Student: The target is bacterial 7,8-dihydroneopterin aldolase: MSFDINISGIEAFGKHGIYQSEKNNEQKFLIDIFITIEKLREDNIDNTINYENLVDDSIALVQNESFDLIETLSQKIGKYIIEKYSNLEAFNLKYVKITIHKPETSLSNRTENISVTYHEQLK
The starting nanobody, numbered sequentially, is: EVQLQASGGGLVQPGGSLRLSCAASGITFSKFDMSWYRQAPGKQREVVATIFAGGNTYYQDSVEGRFTISRDMAKNTVYLQMNSLKPEDTAVYFCNAKLPLGPPLNYWGQGTQVTVSS

Predicted starting complex, target first:
Amino acid sequence: MSFDINISGIEAFGKHGIYQSEKNNEQKFLIDIFITIEKLREDNIDNTINYENLVDDSIALVQNESFDLIETLSQKIGKYIIEKYSNLEAFNLKYVKITIHKPETSLSNRTENISVTYHEQLK
Amino acid sequence: EVQLQASGGGLVQPGGSLRLSCAASGITFSKFDMSWYRQAPGKQREVVATIFAGGNTYYQDSVEGRFTISRDMAKNTVYLQMNSLKPEDTAVYFCNAKLPLGPPLNYWGQGTQVTVSS
Repeated sequence: MSFDINISGIEAFGKHGIYQSEKNNEQKFLIDIFITIEKLREDNIDNTINYENLVDDSIALVQNESFDLIETLSQKIGKYIIEKYSNLEAFNLKYVKITIHKPETSLSNRTENISVTYHEQLK
Repeated sequence: EVQLQASGGGLVQPGGSLRLSCAASGITFSKFDMSWYRQAPGKQREVVATIFAGGNTYYQDSVEGRFTISRDMAKNTVYLQMNSLKPEDTAVYFCNAKLPLGPPLNYWGQGTQVTVSS
């Protein structure tokens, strides 16, 4: 039995980008998290992912790190989730997709949105 | 009652090493993510390294390759080996235990000061 978990529009502020102004000043990012789990055990609160942890962890990574590329940021968040949840007995993590939106980009006059997606299929 | 006792801080020269220890009691150690956080004066507390309940690790980019987190399940103790220390590593370091599944249990130890200075 498989479940998809979707958390969309997580707001986080961080210093990511190639320009010095982006390295020195926070800007808003939006994070979408999509994960697929295969549940191995019965309904039990002790065996469920706390969705607040997914939100808090992603916000913390945006705040604590500074990368030139949002591709790197999306990969870092995705790898973090994989490392945290892939070796637990409660379920199997099967798929992770992380989308980072950069709504305050210099291209905002000419685009509605710019985003990058990291995804990984797990065994 | 859960207790996390951090120790091992001190004054060290740039390029030096320290090993932090955090002894935990009152938890099933294998079920918790164990982390080290740090807080420099006037800065927000930030995660430095985590050893997840499942055994995998995470490192903040600025410390990767220099710091190593590990745990001894028999002693209920998590360690942070800090090598090639820099002045920017100066902070109070805190041990944290957080339950990755189920209710959001989150426990903090008292801080231990690390100072990297000539």

Tutor: All structures and binding effects here are computed, not measured.

Student: Binder Phe52 rests against target Tyr80, Glu83 and Lys84, while Pro100 grazes the surface. Are F52E and P100Q together deleterious?

Tutor: Yes, severely, in the prediction. No reliable pose emerges, perhaps because glutamate replaces a packing ring with negative charge beside target Glu83.

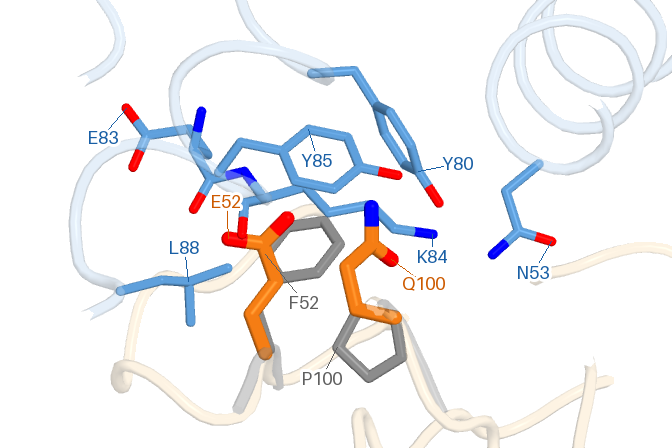
F52E and P100Q overlaid on the earlier pose near target Tyr80, Glu83 and Lys84, with old side chains gray, new ones orange and target residues blue. Throughout, dashed lines are the polar contacts of just the one model drawn; a bond that most other predictions lack is treated as absent in the text.

Student: Suppose A53F and G54R were present, where both old residues brush target Leu88. Would binding be poorer?

Tutor: Yes, predicted far poorer, with no settled placement. Two bulky side chains may crowd this CDR2 turn.

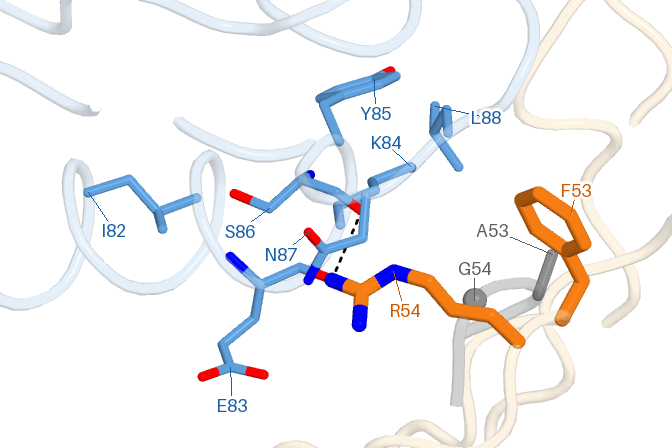
A53F and G54R near target Asn87 and Leu88.

Student: Binder Gly102 makes a backbone hydrogen bond with target Thr48. Is G102H with F52W predicted to be better?

Tutor: No, much worse, and the pose is uncertain. Either larger side chain could spoil a close fit.

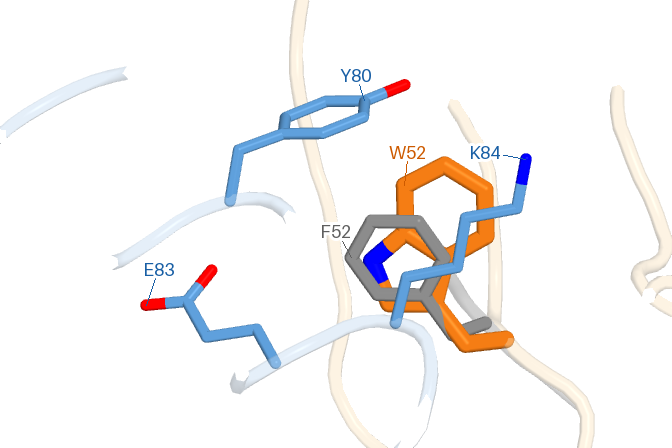
F52W beside target Tyr80, Glu83 and Lys84.

Student: Binder Asp33 salt-bridges to target Lys84, Tyr58 lies against target Leu61, Lys76 and Tyr80, and Leu101 nestles among target Ile49, Tyr85, Leu88 and Phe91. Are D33Y, Y58I, L101V and G102R deleterious?

Tutor: Yes, heavily, by prediction, leaving no dependable pose. Four contact points change, so none can be singled out.

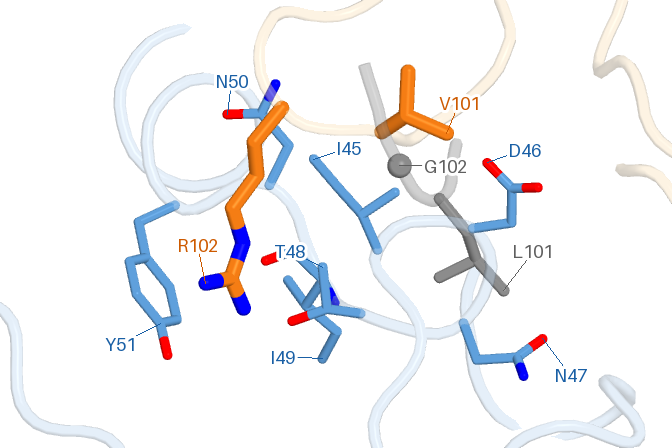
L101V and G102R overlaid on the earlier pose near target Thr48 and Ile49.

Student: Suppose we had A53T, Y58F, K98R and P104G. Binder Tyr58 also hydrogen-bonds to target Glu65, Lys98 skims target Asn53 and Asp57, and the other two touch lightly. Poorer binding?

Tutor: No, predicted better, making this the best design so far. Phe58 loses that hydrogen bond but keeps its packing. Arg98 salt-bridges to target Asp57 and hydrogen-bonds to Tyr80, despite the like charge of target Lys84 nearby. In the framework, Glu46 now meets target Asn64, and Glu64 pairs with target Lys76. The new charge pairs plausibly help, though no edit is isolated. All four carry forward.

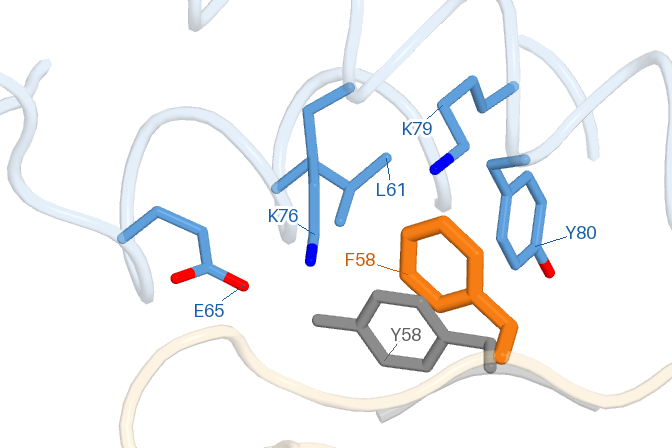
Y58F among target Leu61, Glu65, Lys76 and Tyr80.

Student: Binder Leu99 grazes target Asn53, and Gly102 now also bonds to target Asn50. Is R98N, L99F, L101F and G102D a better predicted combination?

Tutor: No, far worse. Asn98 has no steady contact, Phe101 trades the hydrophobic cluster for target Asp46, and Asp102 loses both backbone bonds. Those losses probably outweigh a new bond from binder Pro100's backbone to target Asn53.

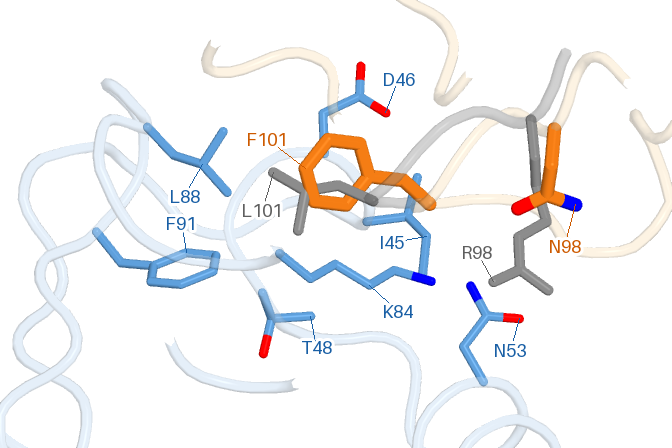
R98N and L101F near target Asp46, Asn53 and Leu88.

Student: Are F58E and R98Y deleterious, given the old residues' packing on target Leu61 and pairing with target Asp57?

Tutor: Yes, strongly, in the model, which finds no convincing pose. Glutamate likely packs poorly there, and tyrosine cannot form the salt bridge.

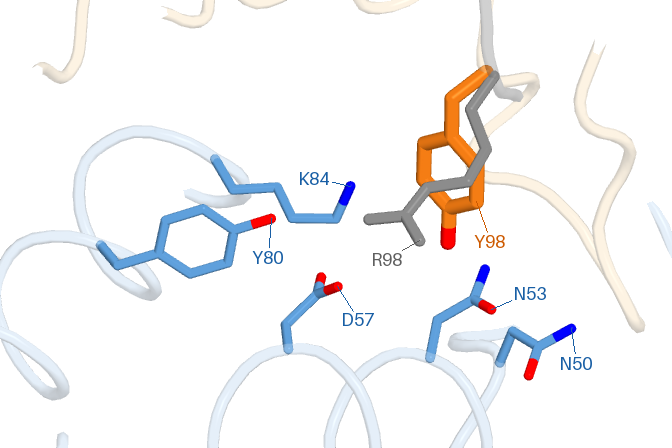
R98Y overlaid on the earlier pose near target Asp57, Tyr80 and Lys84.

Student: Suppose T57R and P103G were present. Binder Thr57 only brushes target Glu83, and Pro103 target Asp46 and Asn50. Would binding suffer?

Tutor: Yes, greatly, by prediction, and the placement is unreliable. Such faint contacts don't explain it, though glycine might loosen CDR3.

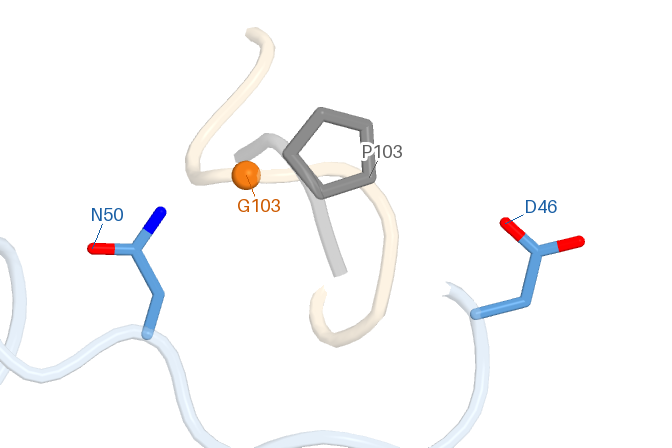
P103G overlaid on the earlier pose near target Asp46 and Asn50.

Student: Is F52L with T57I, changing that packing ring and that light contact, predicted to be better?

Tutor: No, much worse, without a clear pose. Leucine may not reproduce the ring's flat face, although T57I could contribute.

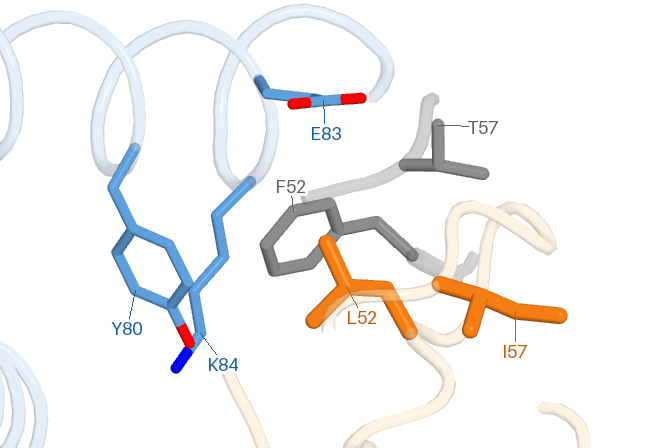
F52L and T57I near target Tyr80, Glu83 and Lys84.

Student: Binder Tyr59 hydrogen-bonds through its backbone to target Lys76. Is Y59F with F52M deleterious?

Tutor: Yes, predicted to be very much so. Yet Met52 packs against the same three residues and Phe59 keeps the bond, so the contacts leave this unexplained.

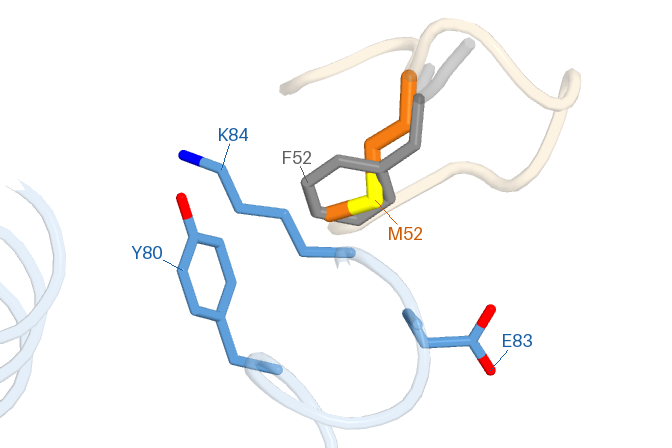
F52M against target Tyr80, Glu83 and Lys84.

Student: Suppose we combined F52Y, G54Q, N56D and Y59F. Binder Gly54 skims target Asn87, and Asn56 hydrogen-bonds to target Glu83's backbone. A poorer binder?

Tutor: Yes, far poorer in the prediction, with no trustworthy pose. Aspartate lacks asparagine's hydrogen-bond donor and might repel Glu83, but the other edits are suspects too.

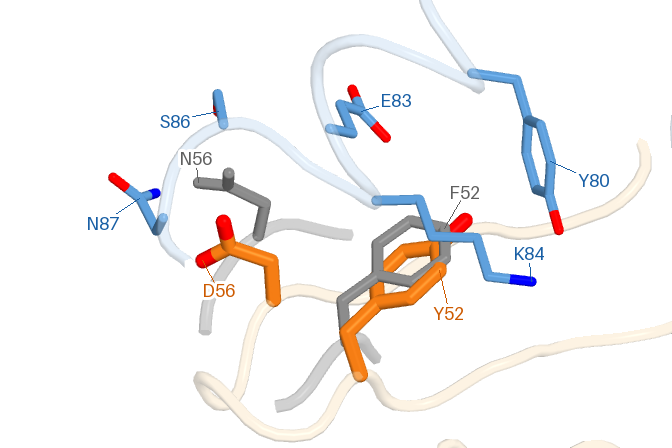
F52Y and N56D near target Tyr80, Glu83 and Lys84.

Student: Is the F32Y, F58Y, L101V and L105K variant predicted to be better? Binder Phe32 and Leu105 have no steady target contact, unlike the well-packed Phe58 and Leu101.

Tutor: No, far worse. Tyr58 regains its bond to target Glu65 and Arg98 finds target Asp56, but Val101 merely grazes target Leu88 and Phe91. Valine is probably too short for that site, though three other edits accompany it.

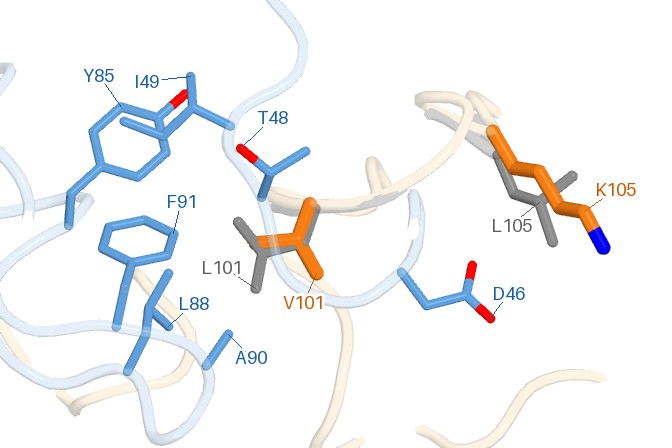
L101V and L105K, with target Ile49, Leu88 and Phe91.

Student: Are F52L, G54F, L99Y and L101F deleterious? They replace both packing residues, Phe52 and Leu101, and two light contacts.

Tutor: Yes, predicted severely so, with the pose unresolved. Disturbing CDR2 and CDR3 packing together may leave too little grip.

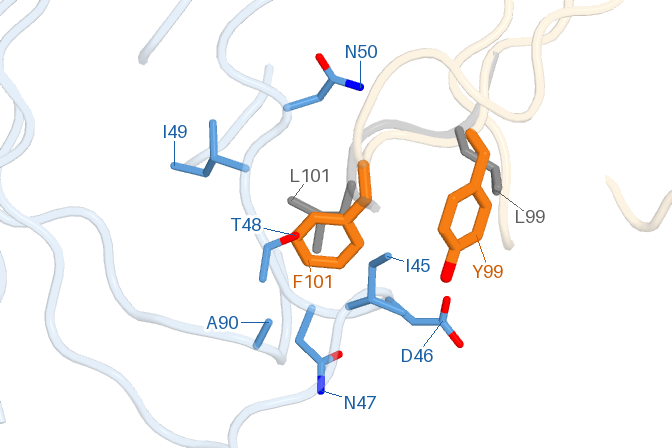
L99Y and L101F overlaid on the earlier pose near target Asp46, Thr48 and Ile49.

Student: Suppose D33H, F52W, T53V and P100Y were present. Binder Asp33, Phe52 and Pro100 all meet target Lys84, while Thr53 brushes target Leu88. Would binding weaken?

Tutor: Yes, sharply, in the model, and no firm pose appears. Removing the lysine's acidic partner while adding bulk around it is a plausible cause.

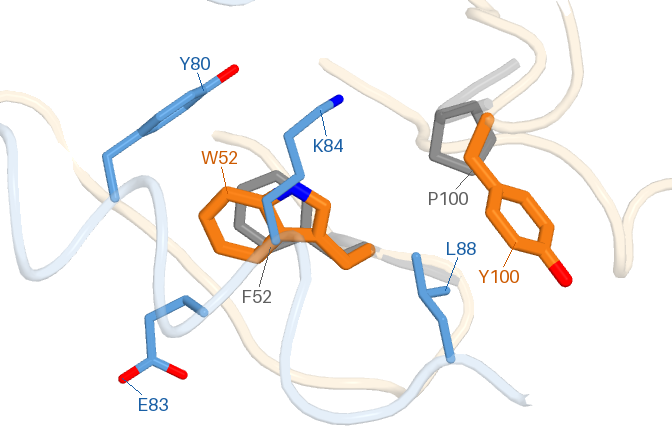
F52W and P100Y overlaid on the earlier pose near target Tyr80, Glu83 and Lys84.

Student: What of D33P, G54S, F58M and L101E, which alter that salt bridge, the turn and two packing residues? Predicted better?

Tutor: No, much worse, lacking a credible pose. Among several possible causes, Glu101 would put charge into a hydrophobic site.

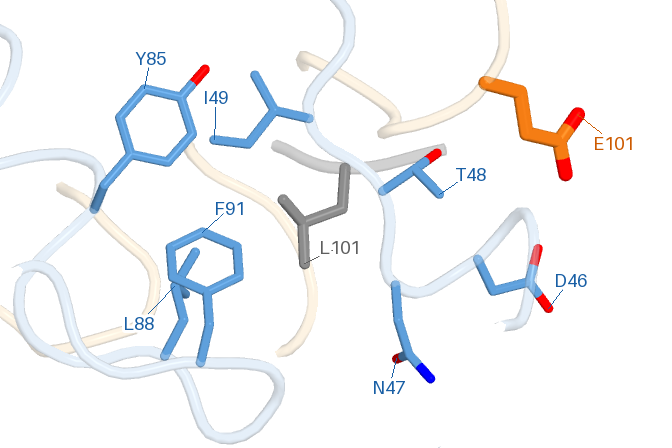
L101E overlaid on the earlier pose near target Ile49, Tyr85, Leu88 and Phe91.

Student: Are G54N and P103S deleterious? The old residues only skim target Asn87, and target Asp46 and Asn50, respectively.

Tutor: No, they are predicted to be advantageous, and both carry forward in the best design so far. Asn54 hydrogen-bonds to the backbone of target Glu83 and Ser86, at a helix end where carbonyls are typically available. Ser103 bonds through its backbone, which unlike proline's has an NH, to target Asn50. Either or both could account for the gain.

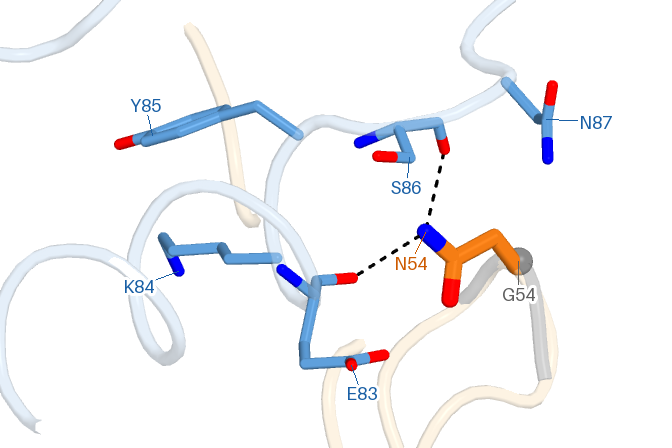
G54N beside target Glu83 and Ser86.

Student: Suppose N54Q and G102Y were added, replacing that asparagine and the glycine bonded to target Thr48 and Asn50. Poorer binding?

Tutor: Yes, predicted far poorer, with no assured pose. Glutamine may overreach, and tyrosine may block the close backbone approach.

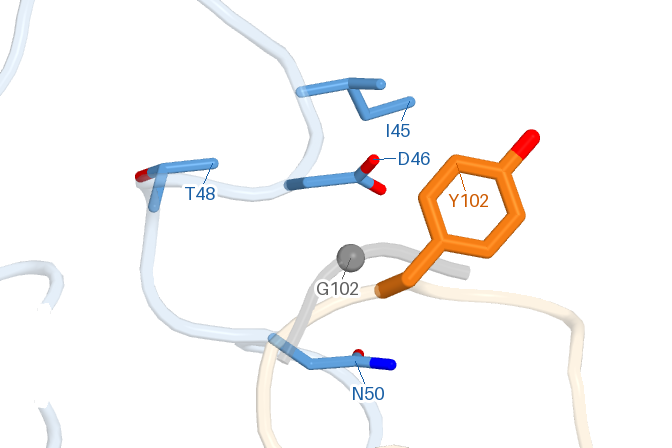
G102Y near target Thr48 and Asn50.

Student: Which design is best overall, and what does this target want?

Tutor: The best carries A53T, G54N, Y58F, K98R, P103S and P104G, and is predicted to bind far better than the start, with a confident interface: EVQLQASGGGLVQPGGSLRLSCAASGITFSKFDMSWYRQAPGKQREVVATIFTNGNTFYQDSVEGRFTISRDMAKNTVYLQMNSLKPEDTAVYFCNARLPLGSGLNYWGQGTQVTVSS

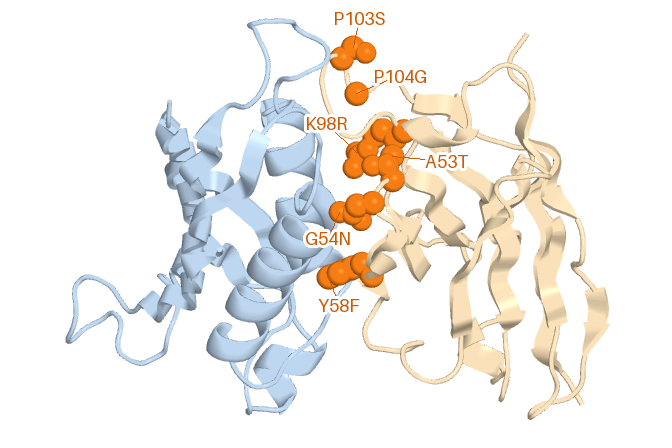
The whole final complex, with the target pale blue, the binder pale orange and changed side chains as orange spheres.

Tutor: The predictions favor three nonpolar binder anchors: Phe52 on target Tyr80, Glu83 and Lys84; Phe58 on target Leu61, Lys76 and Tyr80; and Leu101 among target Ile49, Tyr85, Leu88 and Phe91.

Around them they favor complementary charges, with binder Asp33, Glu64 and Arg98 facing target Lys84, Lys76 and Asp57, respectively. Binder Asn54 and Asn56 supply amides for the target backbone around Glu83, while Gly102 and Ser103 offer backbone bonds to target Thr48 and Asn50.

They argue against charge at the anchors, bulk in the CDR2 turn and replacing binder Asp33, Phe52, Leu101 or Gly102, even conservatively. Every variant changing any of those four fares far worse in the predictions, though always with other edits present, so individual blame remains an inference.